# Nanobody variants against a fungal cytochrome b5 heme-binding domain-containing protein

Target sequence: MVPPTTTKPPPKPSAKRGKVMLAPGHGPLDWANLKKSGQDLRGVDTLLRVTPSMLKEHRTRDDAWSAFNGKVYNVTSYLPYHPGGEKELMRVAGRDGSKLFALTHAWVNLDYMLDACLIGFLVPEP

Starting nanobody, numbered sequentially like the target: DVQLQASGGGSVQAGGSLRLSCVASQNIYNGDIMGWYRQVPGSQRERVALIMDDRTDYAGSVEGRFTISRDNAKNSIYLQMNNLKPEDSAVYYCRAYIGGDYWGQGTQVTVSS

Here is the predicted structure of the unmutated complex.
Amino acid sequence: MVPPTTTKPPPKPSAKRGKVMLAPGHGPLDWANLKKSGQDLRGVDTLLRVTPSMLKEHRTRDDAWSAFNGKVYNVTSYLPYHPGGEKELMRVAGRDGSKLFALTHAWVNLDYMLDACLIGFLVPEP
Amino acid sequence: DVQLQASGGGSVQAGGSLRLSCVASQNIYNGDIMGWYRQVPGSQRERVALIMDDRTDYAGSVEGRFTISRDNAKNSIYLQMNNLKPEDSAVYYCRAYIGGDYWGQGTQVTVSS
Repeated sequence: MVPPTTTKPPPKPSAKRGKVMLAPGHGPLDWANLKKSGQDLRGVDTLLRVTPSMLKEHRTRDDAWSAFNGKVYNVTSYLPYHPGGEKELMRVAGRDGSKLFALTHAWVNLDYMLDACLIGFLVPEP
Repeated sequence: DVQLQASGGGSVQAGGSLRLSCVASQNIYNGDIMGWYRQVPGSQRERVALIMDDRTDYAGSVEGRFTISRDNAKNSIYLQMNNLKPEDSAVYYCRAYIGGDYWGQGTQVTVSS
């Protein structure tokens, strides 16, 4: 009797909502493990008072900040883990993403997901 | 050159409360970012709470149990810690960004089950 040799590819996530397949190793547990790992997800040495002009300087895929409900996060490391996909999150790179967050319920737990990425508070231009 | 003096730590049974204080050696203003961090041996310091103006931020593990506040007249921030759990045991450090990034010396909190 020949034993079956099965190495199945990982099942792809359902694309019914969001229309995005995430790479293997980028599920919610993987993000939680990365946050616990001690890896620097903030990219800054201190707490920042962030103006919109400062925020605008961080709008590329390799260096992305966004603000949600007055708090500024470095979202660069989170991009591959975002359930809505990198493209959707990059729409708010370098800007206040609170409006998009209010329009989609996929962002309900954002403060929790980005807690290790917090770099400061959004403030008005001087 | 700014000094931060943290106090109020101690031992308490699970479910108990403690109030930490941190006094700065210079005037503090609403726009200054200040807060509390904690550290268990062998781990990195983790953020507990931040305050700037009337805005606050809390780590998810303490939300609803801890409250940060500021009294600029006393150059102080406080952390009211309610419903303490053994996992809250740590050295608590205050931090302030007042034209520079400053840390206090820490105060030990020990929660027994």

All structures and effects described here were computationally predicted, not measured.

## 1. G31W/R95H

The backbone of binder G31 (CDR1) hydrogen-bonded to target R49, while binder R95 (CDR3) hydrogen-bonded to the target's D45 backbone, contacted its L47 and lay near its like-charged R42. The variant was far less likely to bind, by the model. No reliable pose emerged; tryptophan's bulk or the loss of arginine's reach may have been responsible.

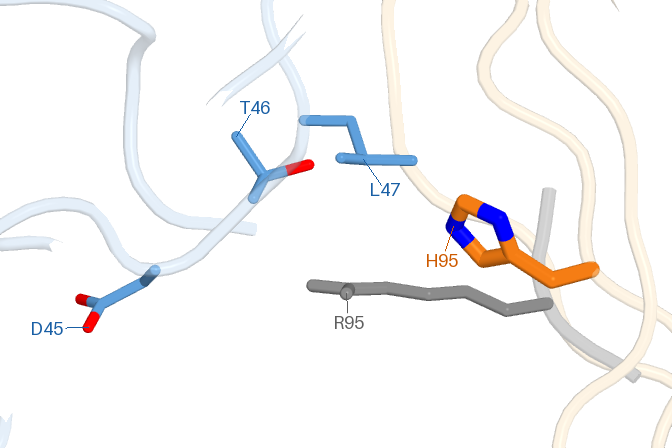
R95H beside target D45, T46 and L47, with the old side chain gray, the new one orange and target residues blue. Throughout, dashed lines are the polar contacts of just the one model drawn; the discussion ignores those that don't recur across predictions.

## 2. M52V/R55W

In CDR2, M52 rested against target R49, F121 and V123, and R55 met target F121 and hydrogen-bonded to the L122 backbone. These swaps were predicted to impair binding severely. The placement became uncertain, perhaps because valine was too short or tryptophan too large.

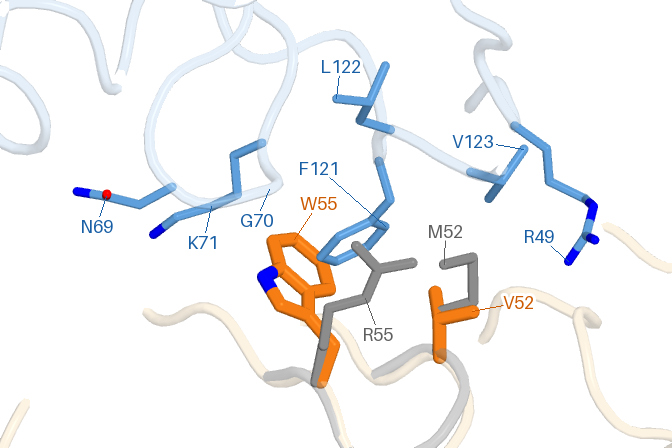
R55W and M52V overlaid on the earlier pose, near target R49, F121, L122 and V123.

## 3. I33V/D57G

Binder I33 (CDR1) nestled among target L47, L48, R49 and F121, and binder D57 (CDR2) formed a salt bridge with target K71. Predicted binding was much weaker, with no dependable pose. Trimming a hydrophobic contact and removing a charge pair could each have contributed.

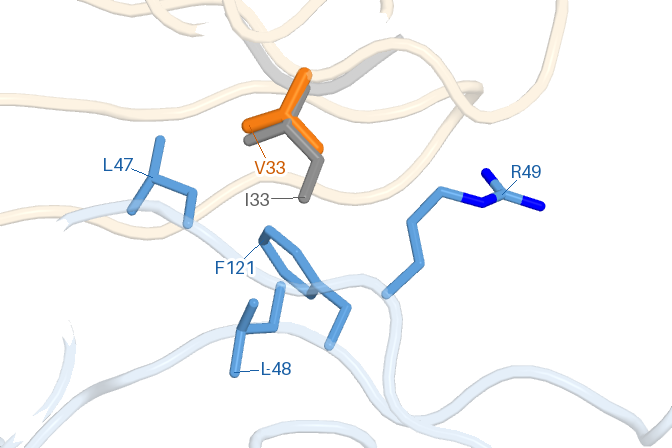
I33V overlaid on the earlier pose, among target L47, L48, R49 and F121.

## 4. G31D/Y97F

Binder G31 held target R49 through its backbone, and Y97 (CDR3) only grazed target T46 and L47. Predicted binding was essentially unchanged. Binder D31 kept the hydrogen bond and added a salt bridge to target R49, while F97 settled against target T46 and L47. These contacts brought no net benefit, and the starting design remained the current lead.

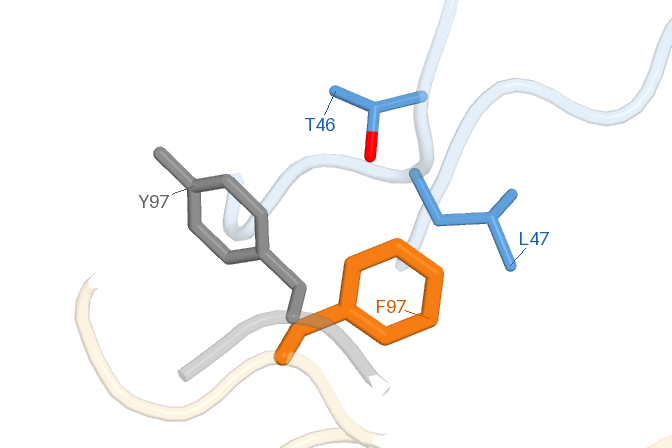
Y97F beside target T46 and L47.

## 5. R55Y/Y97M

Binder R55 engaged target F121 and the L122 backbone, whereas Y97 skimmed target T46 and L47. By the model, the variant was much less likely to bind. Its pose was unresolved, but the parallel with variant 2 suggested that position 55 accommodated large rings poorly.

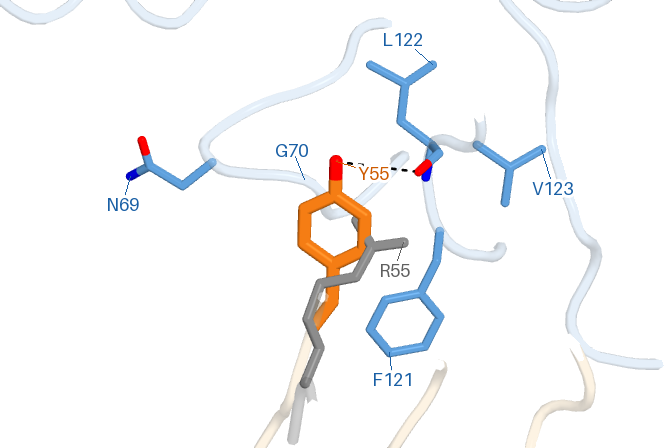
R55Y near target N69, F121, L122 and V123.

## 6. D57N/D101E

Binder D57 paired with target K71, and D101 (CDR3) contacted and hydrogen-bonded to target T46. Though chemically conservative, the swaps were predicted to impair binding greatly, leaving no credible pose. Asparagine lacked the charge for a salt bridge, and the longer glutamate may have fitted poorly.

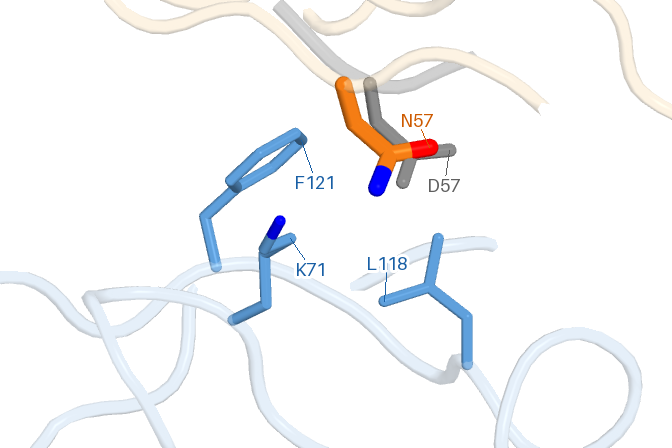
D57N near target K71, L118 and F121.

## 7. G31W/M52E

Binder G31 hydrogen-bonded to target R49, and M52 lay across target R49, F121 and V123. The variant was predicted to bind far more weakly and could not be placed reliably. A carboxylate probably suited this largely hydrophobic patch badly, although G31W, shared with variant 1, was also suspect.

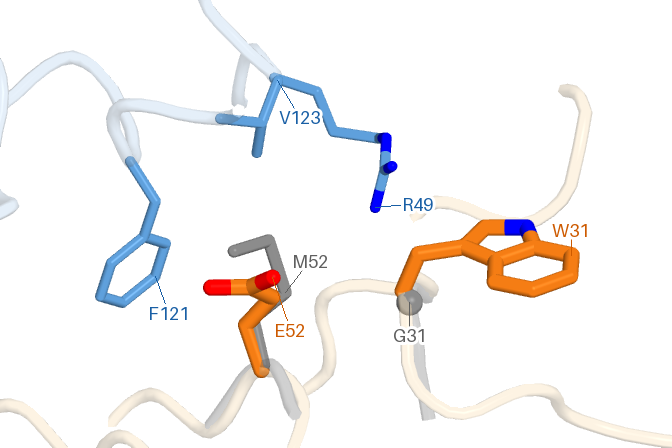
M52E and G31W overlaid on the earlier pose, near target R49, F121 and V123.

## 8. G31S/R55V

These swaps replaced the glycine bonded to target R49 and the arginine that reached target F121 and L122. The variant was predicted to bind more tightly and became the current lead. Binder S31 retained the backbone bond, while V55 gave up the bond to target L122 and rested against K71 and F121. Binder R95 gained a hydrogen bond to target T46, and Y97 gained contact and a backbone bond with target R49. Compact valine may have let the loops seat better, though neither swap was tested alone.

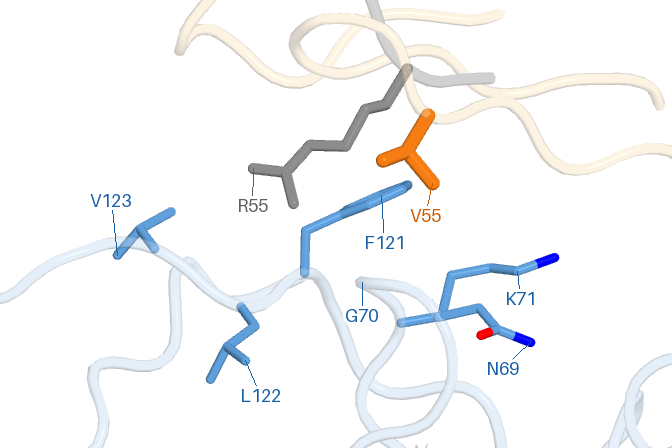
R55V near target K71, F121 and L122.

## 9. M34L/M52F

Binder M34 (CDR1) made no lasting target contact, while M52 covered target F121 and V123. Relative to the new lead, predicted binding fell sharply. No trustworthy pose remained; a rigid ring may not have fitted where flexible methionine had.

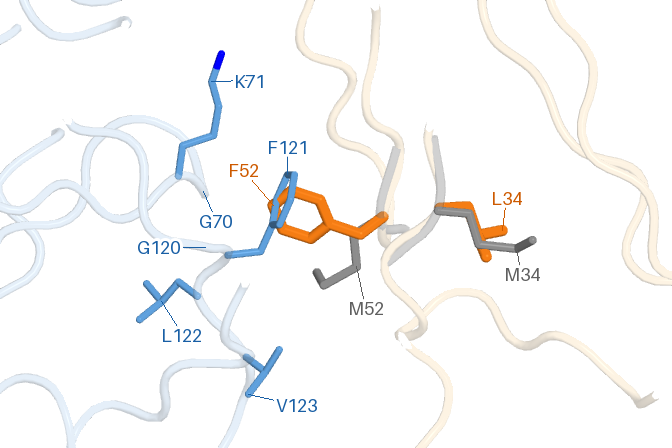
M52F and M34L overlaid on the earlier pose, near target K71, F121 and V123.

## 10. L50I/G99R

Binder L50 (CDR2) sat against target L47 and F121, and G99 (CDR3) brushed target R49. The model rated binding far less likely and gave no reliable arrangement. Isoleucine's branching may have disturbed the packing, or the added arginine may have repelled target R49.

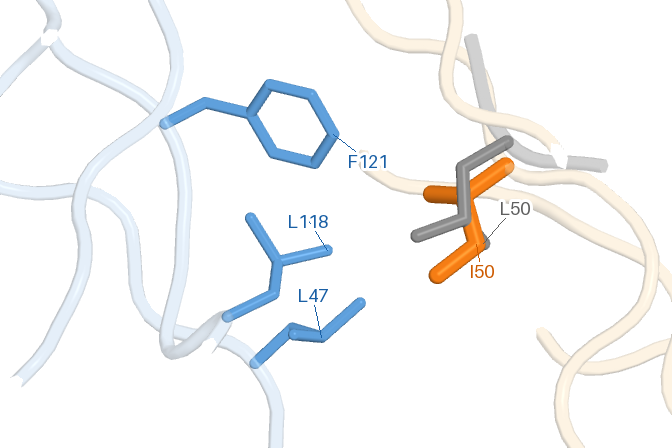
L50I near target L47, L118 and F121.

## 11. Y97H/D101S

Binder Y97 leaned on target R49 and bonded to it through the backbone, while D101 hydrogen-bonded to target T46. The pair was predicted to improve binding and was carried forward. Binder H97 kept the backbone bond, contacted target L47 and hydrogen-bonded to target T46, whereas binder S101 and R95 made no such bond to T46. A smaller polar ring plausibly suited this mixed surface, but serine's share was unknown.

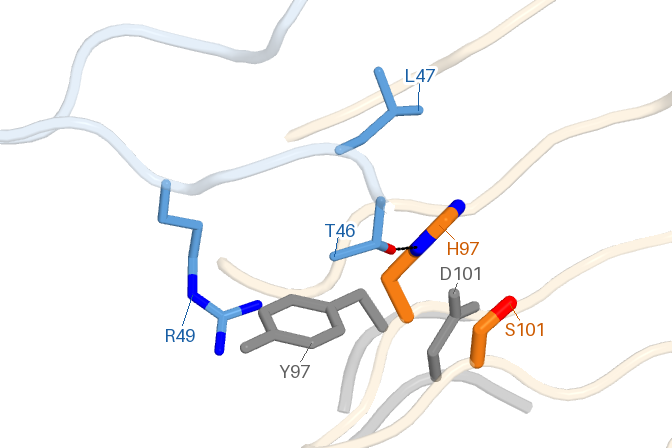
Y97H and D101S near target T46, L47 and R49.

## 12. M52L/D57E

Binder M52 spanned target F121 and V123, and D57 touched target L118 while salt-bridging K71. Much weaker binding was predicted. Binder L52 no longer reached target V123, and E57 kept its contacts but approached the like-charged target D111. Either change may have outweighed a new salt bridge from binder D32 to target R49 and a backbone bond from binder T56 to target K71.

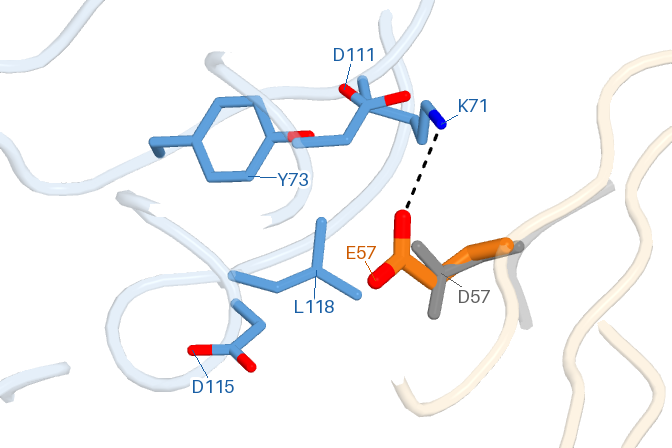
D57E near target K71, D111, D115 and L118.

## 13. V55F/D57W

Binder V55 contacted target K71 and F121, beside the salt bridge from binder D57 to K71. The two aromatics were predicted to impair binding drastically. The pose was indeterminate, consistent with crowding and loss of the charge pair.

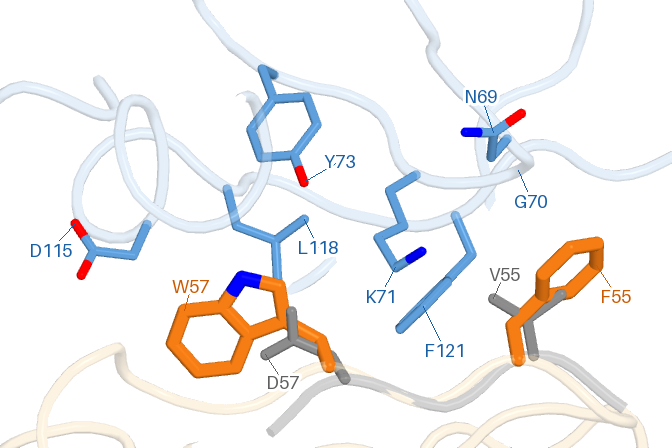
D57W and V55F near target K71, L118 and F121.

## 14. I33L/L50Y

Binder I33 and L50 both pressed against target L47 and F121, with I33 also meeting target R49. This variant was far less likely to bind, by the model, and had no dependable pose. Reshaping both residues probably spoiled a close hydrophobic fit.

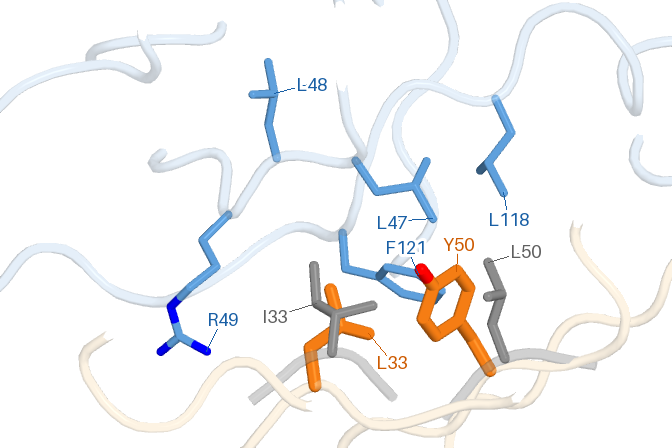
I33L and L50Y near target L47, R49 and F121.

## 15. M52Y/T56D

Within CDR2, M52 lay against target F121 and V123, and T56 just reached target K71. A large loss of binding was predicted, and the placement was uncertain. As in variant 9, a ring at position 52 was a plausible cause, although T56D could not be excluded.

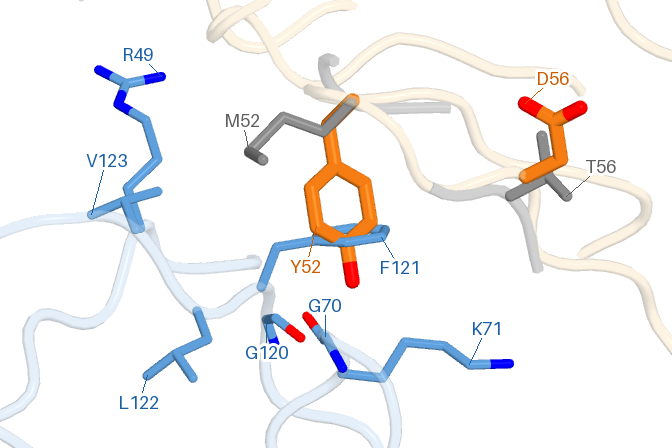
M52Y and T56D overlaid on the earlier pose, near target K71, F121 and V123.

## 16. D32E/L50F

Binder D32 (CDR1) had only marginal contact with target R49, while L50 abutted target L47 and F121. The swaps were predicted to weaken binding greatly. Without a reliable pose, neither could be singled out, though phenylalanine may have fitted less well than leucine.

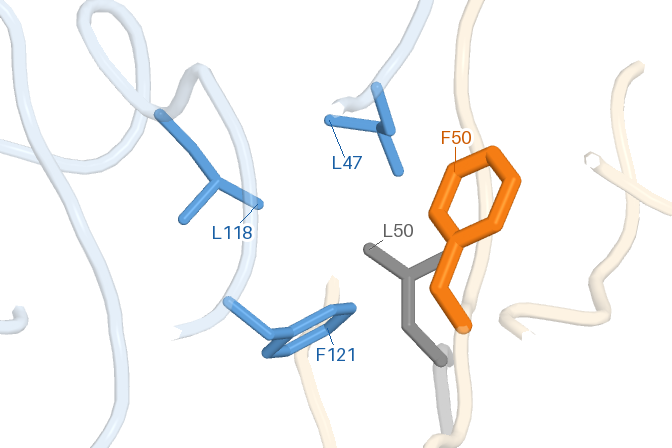
L50F near target L47, L118 and F121.

## 17. L50D/T56S

Binder L50 met target L47 and F121, and T56 lightly touched target K71. The variant was predicted to bind more weakly. Both new residues kept these contacts, so a charge now faced a hydrophobic surface, probably at a cost. Binder H97 also lost its backbone bond to target R49, while binder I33, R95 and H97 gained contacts with target L48, D45 and T46, respectively.

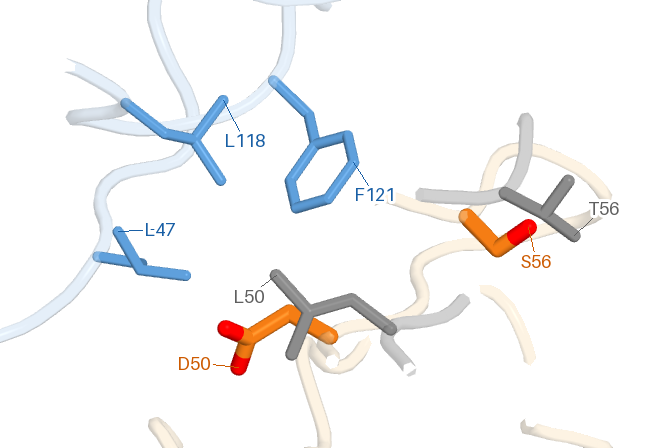
L50D and T56S, with target L47, L118 and F121.

## 18. M34L/R95T

Neither binder M34 nor R95 held a persistent target contact at this stage. The variant was more likely to bind, by the model, and became the current lead. The new residues also stayed clear of the target, but binder S101 gained a hydrogen bond to target T46. The effect was presumably indirect, and the contacts did not fully explain it. M34L's presence here pointed to M52F as the likelier problem in variant 9.

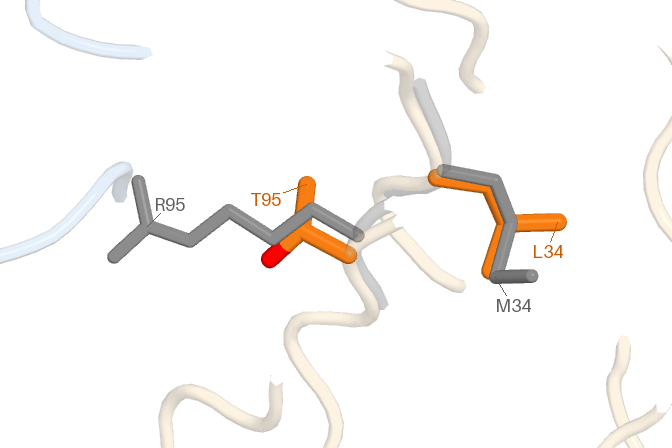
R95T and M34L, with no target residue near enough to be drawn.

## 19. S31R/L50F

Binder S31 now only grazed target R49, and L50 still lay against target L47 and F121. These swaps were predicted to impair binding. Binder R31 skimmed target R49 and P124, and F50 retained leucine's partners. Binder H97 traded contact with target L47 for T46, and D57 gained contact with target L118. The larger ring may have shifted the interface, or arginine may have been unwelcome near target R49.

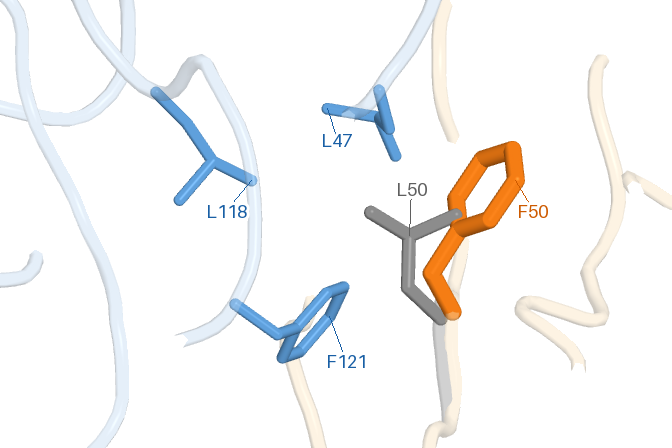
L50F beside target L47, L118 and F121.

## Final design and target preferences

Variant 18 was the best overall, carrying G31S/M34L/R55V/R95T/Y97H/D101S. It had a confidently modelled interface and was predicted to bind far more tightly than the starting nanobody.

Final sequence: DVQLQASGGGSVQAGGSLRLSCVASQNIYNSDILGWYRQVPGSQRERVALIMDDVTDYAGSVEGRFTISRDNAKNSIYLQMNNLKPEDSAVYYCTAHIGGSYWGQGTQVTVSS

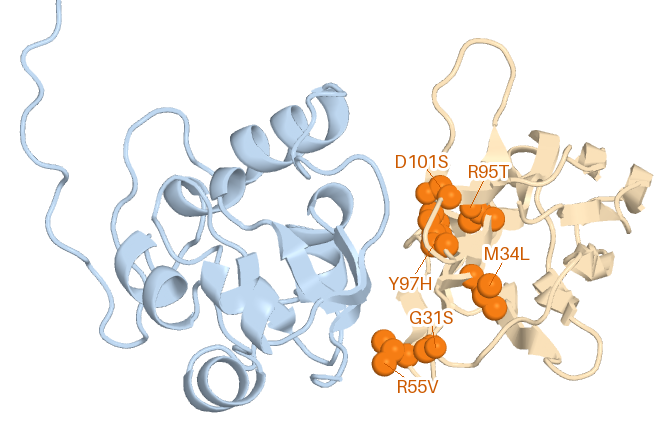
The final complex, with the target pale blue, the binder pale orange and the changed side chains as orange spheres.

The predictions favored nonaromatic hydrophobic side chains over target L47, F121 and V123: binder I33, L50, M52 and a compact V55. Around this core they favored a short acid at binder position 57 to pair with target K71, and modestly sized polar residues, H97 and S101, to hydrogen-bond with target T46. Binder framework R47, never varied, bonded to the target's D115 backbone and contacted its L118.

The predictions disfavored aromatics at binder positions 50, 52 and 55, acids at 50 and 52, bulky residues at 31, and replacement of D57. Added negative charge near target D111, already close to binder D57 and E63, also looked unpromising. Even conservative swaps in the core accompanied large predicted losses, but because every variant combined two swaps, these position-level preferences remained inferences.